Side-chain preferences of a nanobody modelled against ArdA

A methionine on a loop of the bacterial antirestriction protein ArdA lies at the heart of the site considered here, with aspartates close by and aromatic helical surfaces beyond. The binder is a nanobody, numbered sequentially along its chain, as is the target. All structures are computed, and every verdict on binding comes from prediction, not measurement.

Target sequence: MRNHYHATPYDISAPGFSFTDYDDYLAQVRTCRNDHGDPVEEFSLHMVDGDNEVLFNALEISQATLEQWFTDFEPLAGDDLIKAIYLSEYVTGDMADILDWLDEVSIFEGDAEAFIIDYIEDCGLLDDMPENLQHYFDTEAFARSLLLGGDITEVNIMGSTYIVREN

Starting nanobody: EVQLVESGGGLVQTGDSLRLSCAASGSISSLIFMAWFRQAPGKQRELVARVNFDGTTIYADFAKVRFTISRDTAKQTVYLQMSSLRPEDTAVYYCAVLLLSGKYWGQGTQVTVSS

Predicted structure:
Amino acid sequence: MRNHYHATPYDISAPGFSFTDYDDYLAQVRTCRNDHGDPVEEFSLHMVDGDNEVLFNALEISQATLEQWFTDFEPLAGDDLIKAIYLSEYVTGDMADILDWLDEVSIFEGDAEAFIIDYIEDCGLLDDMPENLQHYFDTEAFARSLLLGGDITEVNIMGSTYIVREN
Amino acid sequence: EVQLVESGGGLVQTGDSLRLSCAASGSISSLIFMAWFRQAPGKQRELVARVNFDGTTIYADFAKVRFTISRDTAKQTVYLQMSSLRPEDTAVYYCAVLLLSGKYWGQGTQVTVSS
């Protein structure tokens, strides 16, 4: 499904236009004229329909950054989309840093205790323990201590809870 | 990176006491537990005792009466006090530290209990 965008001119006498990709934007911006026939070059940009509007807004995409949005950010999906939203909202405003750091964070969909249970199991961290002794461990208390200490971060992104851990 | 150094092992006689120490260097943030394991020749490594992040202690059945695990948080050191030692306690004793970031083992210290 294609994202739909709108360019709204700052010159109130000029019409805006809708676009779906960068070439479409370039073609239409070049033909935009005000009531006097003068070129209009300055627009604000909005996503009006799309699956990744949260990221578009978090990056504060402008005419200066629109090409990079389509090249590097619009294609992000799944875990990379969530990571990019996290990085843009909590870590950095620099688009190049976000791309470089996508592999530097890990995400888990769920709350902190669910993360700890899953992480311990997936990594086999208690495999050296007898089975009857593997769960004499207060996972809720441990998860809370990690949140308070900042070892993991709990965020809500696009209506879901995620645990973020920096590698 | 965490490095573990055990000390306190040696040759003792049946009935003697011995105290093992394990000092951790480096950061031990996000601690899950510190523990002692042992491995006798030809046997699988087995838990002796552990101390969890909240101070709760857990013992294997053979260790419950005769051994005591403790931790000095300020020194990042875990101890195993062993009493009434028996020849069956002869083993290499290993310190282990489990953090969220990974599991770390010491090189081991030999305990030998003679008849």

Each mutant is compared with its parent, the best design up to that point. Substitutions are always in the binder, and the residues they contact belong to the target.

The first mutant is Ile58→Val/Leu100→Met. Ile58, in CDR2, rests against Leu133 and Tyr136, while Leu100, in CDR3, lies on Tyr119 and hydrogen-bonds to it through its backbone. With these substitutions the nanobody is predicted to be a stronger binder, and it becomes the parent. Val58 keeps the same partners. Met100 retains the Tyr119 contacts and also reaches Phe115, Ile116, Phe142 and Leu146. Its long, flexible side chain plausibly suits this hydrophobic pocket, although neither substitution is tested alone.

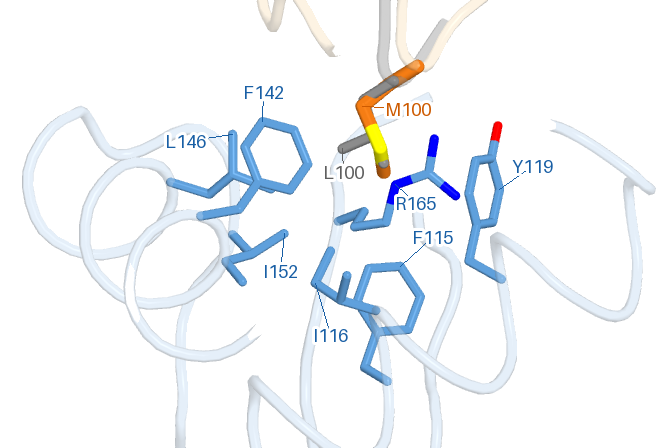
Leu100→Met near Phe115, Ile116, Tyr119, Phe142 and Leu146, with the old side chain gray, the new one orange and the target's residues blue. Throughout, dashed lines are the polar contacts of just the one model drawn; the text goes by what most predictions agree on, which may be fewer bonds.

Met100→Tyr/Lys103→Asn alters that pocket residue and a CDR3 lysine that forms a salt bridge with Asp128. Under this variant, the modelled interaction is strongly disfavoured, and no reliable pose emerges. A rigid ring may fit the pocket poorly, and asparagine cannot supply the lysine's charge; either could be responsible.

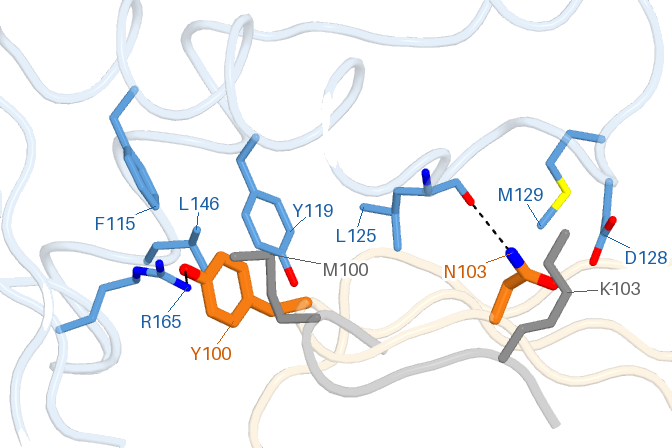
Met100→Tyr/Lys103→Asn, with target residues including Phe115, Tyr119, Asp128 and Leu146.

Thr56→Arg changes a CDR2 residue that has no persistent contact with the target. The predicted affinity holds about steady, and the parent is retained. Arginine finds no lasting partner either, so its positive charge appears to gain little here.

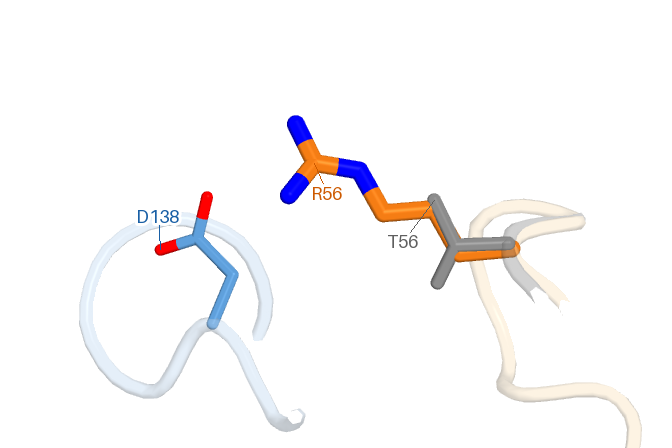
Thr56→Arg, shown with the target's Asp138.

In Ile32→Trp/Lys103→Tyr, the CDR1 isoleucine that sits against Phe137 and Phe142 is replaced together with the lysine paired to Asp128. The result is a much weaker binder in the prediction, with no dependable placement on the target. Tryptophan may be too bulky beside the phenylalanines, but the salt bridge is also forfeited again, and the effects cannot be separated.

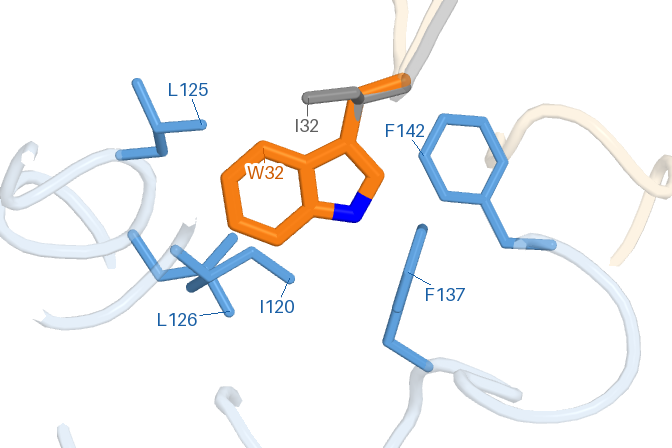
Ile32→Trp laid onto the parent's pose, near Leu125, Leu126, Phe137 and Phe142.

Asp54→Lys reverses the charge of a CDR2 residue that, in the parent, lies close to the similarly charged Asp138. The computed interaction is heavily disfavoured, and the binder cannot be placed with confidence. Simple electrostatics would suggest the opposite, and the contacts offer no explanation. The aspartate may help to shape the CDR2 turn, as this residue often does in loops.

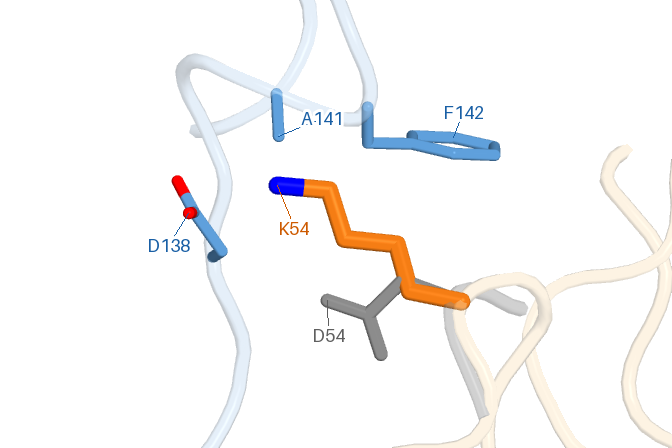
Asp54→Lys laid onto the parent's pose, beside Asp138, Ala141 and Phe142.

Leu98→Tyr/Met100→Val concerns the CDR3 leucine that touches Leu125 and the methionine in the hydrophobic pocket. For this mutant, the predicted affinity declines. Tyr98 lies against Asp128 and hydrogen-bonds to it, while the binder's Ile32 picks up Leu125. Val100 keeps the backbone hydrogen bond and touches Tyr119 and Phe142, but no longer reaches Phe115, Ile116 or Leu146. The new polar contact probably fails to compensate for a less well filled pocket.

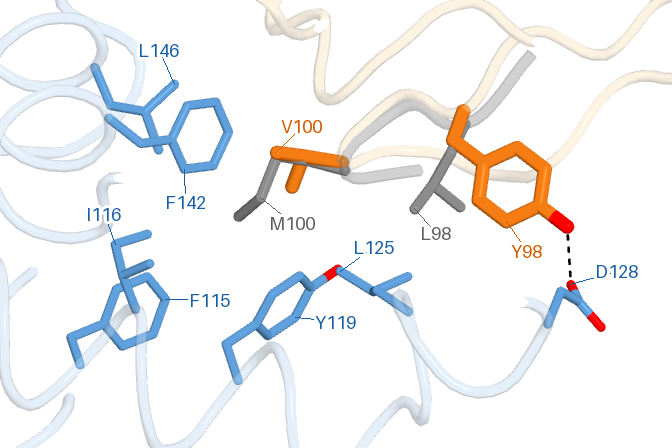
Leu98→Tyr/Met100→Val, with target residues including Phe115, Tyr119, Leu125, Asp128 and Phe142.

Phe53→Ile/Met100→Ile replaces the CDR2 ring that meets Phe137, Ala141 and Phe142, along with the methionine that also meets Phe142. This mutant is expected to bind far more weakly, and its pose is uncertain. Both positions remain hydrophobic, which suggests that shape matters at one or both: branched isoleucine has neither the flat face of phenylalanine nor the reach of methionine.

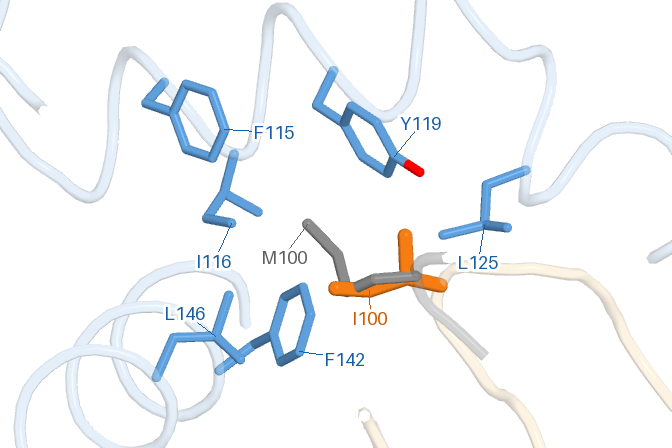
Met100→Ile among Phe115, Ile116, Tyr119, Phe142 and Leu146.

Phe33→Gly/Val58→Ser changes a CDR1 residue in contact with Leu126 and Met129 and the valine that rests on Leu133 and Tyr136. Interaction with the target is sharply disfavoured in the model. Gly33 makes no lasting contact, and Ser58 only grazes Tyr136. The binder's Phe37 also loses Met129, and its Arg50 loses a hydrogen bond to the Tyr136 backbone. New contacts from Ile32 to Leu125, and from Lys103 to Gly124 and Leu125, seem insufficient to offset the loss of so much nonpolar surface.

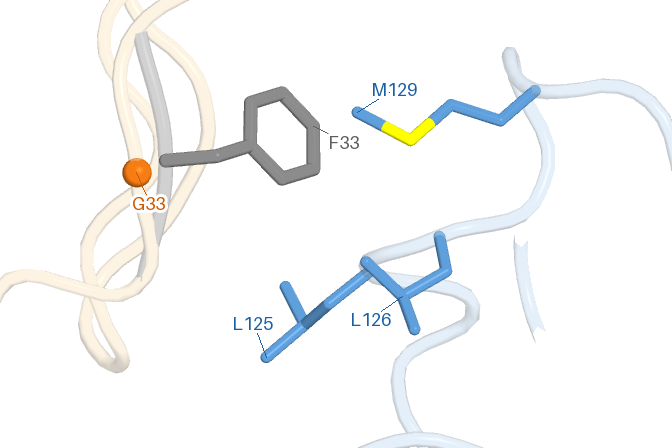
Phe33→Gly, shown with Leu125, Leu126 and Met129.

Asn52→Thr/Phe53→Leu alters adjacent CDR2 residues. Asn52 hydrogen-bonds to the Tyr136 backbone and touches Phe137, and Phe53 covers Phe137, Ala141 and Phe142. The computed affinity falls steeply, and no trustworthy pose is found. Threonine may be too short to make the hydrogen bond, leucine may be a poor substitute for the ring, or both.

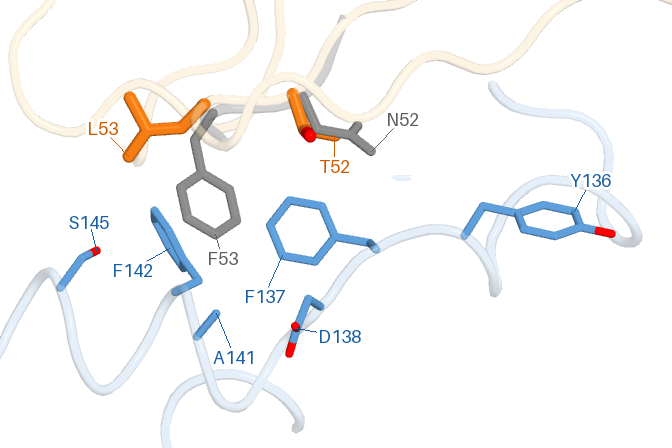
Asn52→Thr/Phe53→Leu laid onto the parent's pose, near Tyr136, Phe137, Ala141 and Phe142.

Phe53→Lys changes only the ring facing Phe137, Ala141 and Phe142. The nanobody ends up a far weaker predicted binder, without a well-defined position on the target. Here the loss can be assigned to position 53 itself. The likely reason is that a flexible, charged side chain cannot replace an aromatic face on a nonpolar patch, even with aspartates nearby.

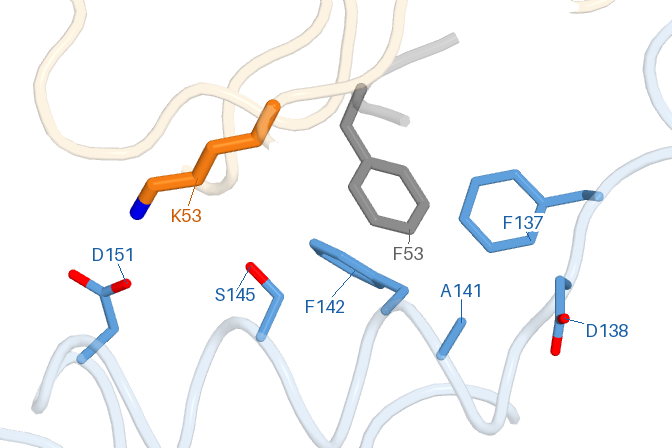
Phe53→Lys, with target residues including Phe137, Asp138, Ala141 and Phe142.

Arg50→Ser/Phe53→Tyr pairs another change to this ring with replacement of the CDR2 arginine, which lies along Met129 and hydrogen-bonds to the backbones of Leu133 and Tyr136. The predicted interaction is greatly disfavoured. Ser50 merely brushes Leu133. Tyr53 keeps Ala141 and Phe142, adding Ser145 and a hydrogen bond to the Phe142 backbone, but gives up Phe137. Contacts also shift at the binder's Phe33, Phe37 and Leu47. Losing the arginine's hydrogen bonds is a plausible cause, though the tyrosine may contribute.

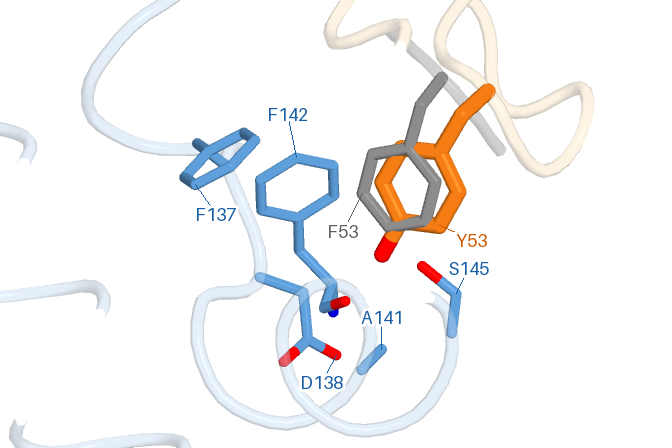
Phe53→Tyr beside Phe137, Ala141, Phe142 and Ser145.

Tyr59→Phe/Leu98→Ser involves a CDR2 tyrosine in marginal contact with Leu133 and the leucine that rests on Leu125. The modelled affinity drops markedly, leaving no credible pose. A small polar residue at position 98 would leave Leu125 less well covered, although a role for the missing tyrosine hydroxyl cannot be excluded.

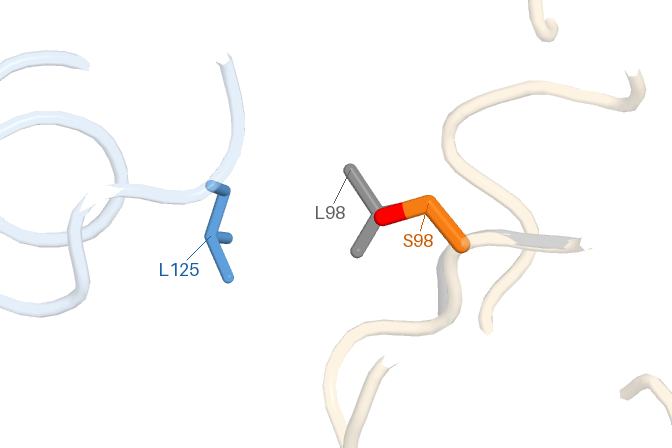
Leu98→Ser laid onto the parent's pose, next to Leu125.

Phe33→Leu replaces only the CDR1 ring that contacts Leu126 and Met129. This substitution yields a stronger binder in the prediction and is carried forward. Leu33 keeps Met129 but not Leu126. The binder's Lys103 now lies against Leu125 and hydrogen-bonds to the Gly124 backbone, and its Trp105 meets Asp128, while Leu98 loosens from Leu125. Leucine may let the target loop settle more closely while still covering Met129, which glycine could not do.

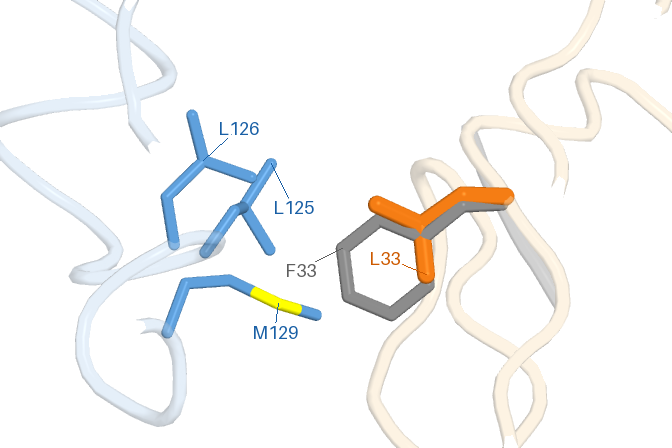
Phe33→Leu, shown with Leu125, Leu126 and Met129.

Thr56→Arg/Leu98→Ile revisits the threonine that has no stable partner, together with the leucine that now only skims Leu125. The computed interaction is favoured, and this mutant becomes the parent. Ile98 restores packing against Leu125, whereas Arg56 again has no lasting contact. Because Thr56→Arg alone made little difference in an earlier parent, isoleucine is the likelier source of the gain, perhaps through its branching nearer the backbone. The binder's Ser30 loses its hydrogen bond to Asp151, so that bond appears dispensable.

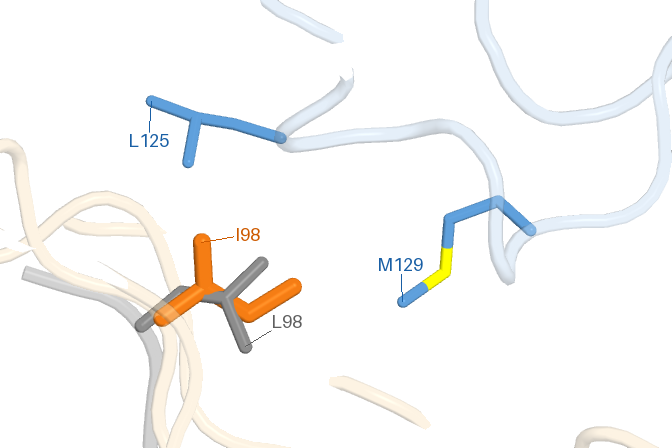
Leu98→Ile beside Leu125 and Met129.

Ser30→Ala/Asp54→Glu changes a CDR1 serine now in only light contact with Phe142, Leu146 and Asp151, and the aspartate near Asp138. The predicted affinity declines severely, and the pose becomes unreliable. The contacts do not account for so large an effect. Taken with Asp54→Lys, the result hints that position 54 needs aspartate's particular geometry, though Ala30 may share the responsibility.

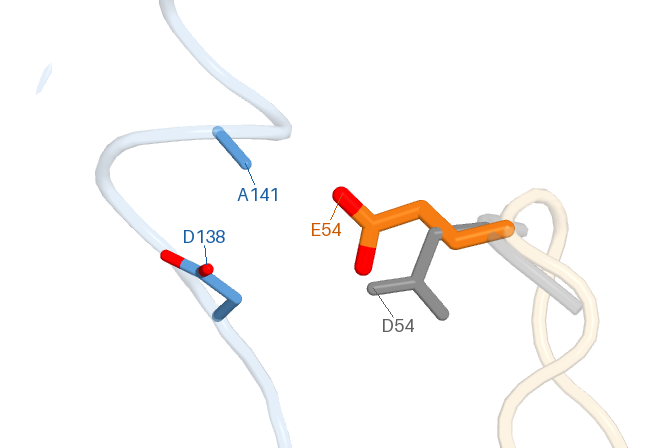
Asp54→Glu laid onto the parent's pose, near Asp138 and Ala141.

Ile28→Leu exchanges a CDR1 residue that makes no regular contact with the target. The mutant is expected to bind much like the parent, which is retained. Leu28 likewise stays clear of the interface, consistent with a neutral exchange.

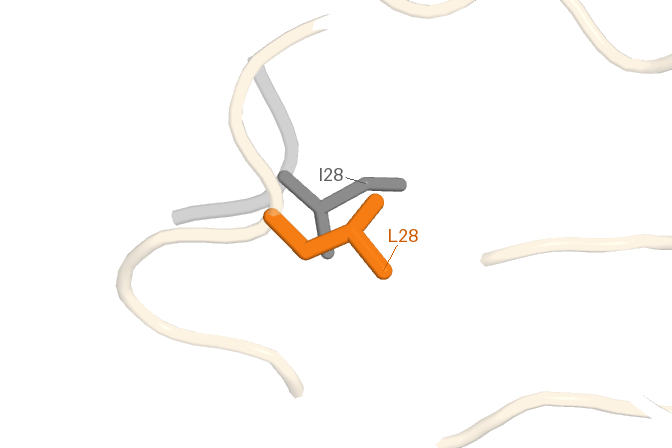
Ile28→Leu, with no target residue close enough to be drawn.

The best design overall therefore carries Phe33→Leu/Thr56→Arg/Ile58→Val/Leu98→Ile/Leu100→Met. It is predicted to bind far better than the starting nanobody, although its modelled interface is only moderately confident.

Final nanobody: EVQLVESGGGLVQTGDSLRLSCAASGSISSLILMAWFRQAPGKQRELVARVNFDGRTVYADFAKVRFTISRDTAKQTVYLQMSSLRPEDTAVYYCAVILMSGKYWGQGTQVTVSS

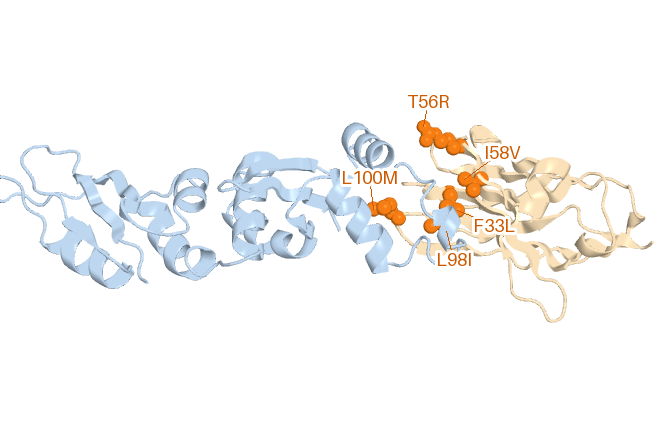
The whole final complex, with the target pale blue, the binder pale orange and the side chains that differ from the start as orange spheres.

The predictions favour a binder that covers ArdA's nonpolar patches with side chains of well-matched shape. Position 100 does best with long, unbranched methionine in the pocket formed by the target's Phe115, Ile116, Tyr119, Phe142 and Leu146. Position 53 prefers phenylalanine against Phe137, Ala141 and Phe142, with the binder's Ile32 alongside. Medium-sized aliphatic residues suit the target's loop and its surroundings: leucine at 33 on Met129, isoleucine at 98 on Leu125, and valine or isoleucine at 58 on Leu133 and Tyr136. The framework residues Phe37 and Leu47 complete the cover of Met129.

Among the binder's polar residues, the models favour keeping Arg50 and Asn52 for their hydrogen bonds to the target backbone and Lys103 for its salt bridge with Asp128, although each is changed only in combination. Asp54 is best retained despite the neighbouring like charge, whereas positions 28 and 56 tolerate the substitutions tried. The predictions argue against lysine at 53 or 54 and, less conclusively, against large rings at 32 or 100, branched residues at 100, and glycine or serine where a hydrophobic side chain meets the target.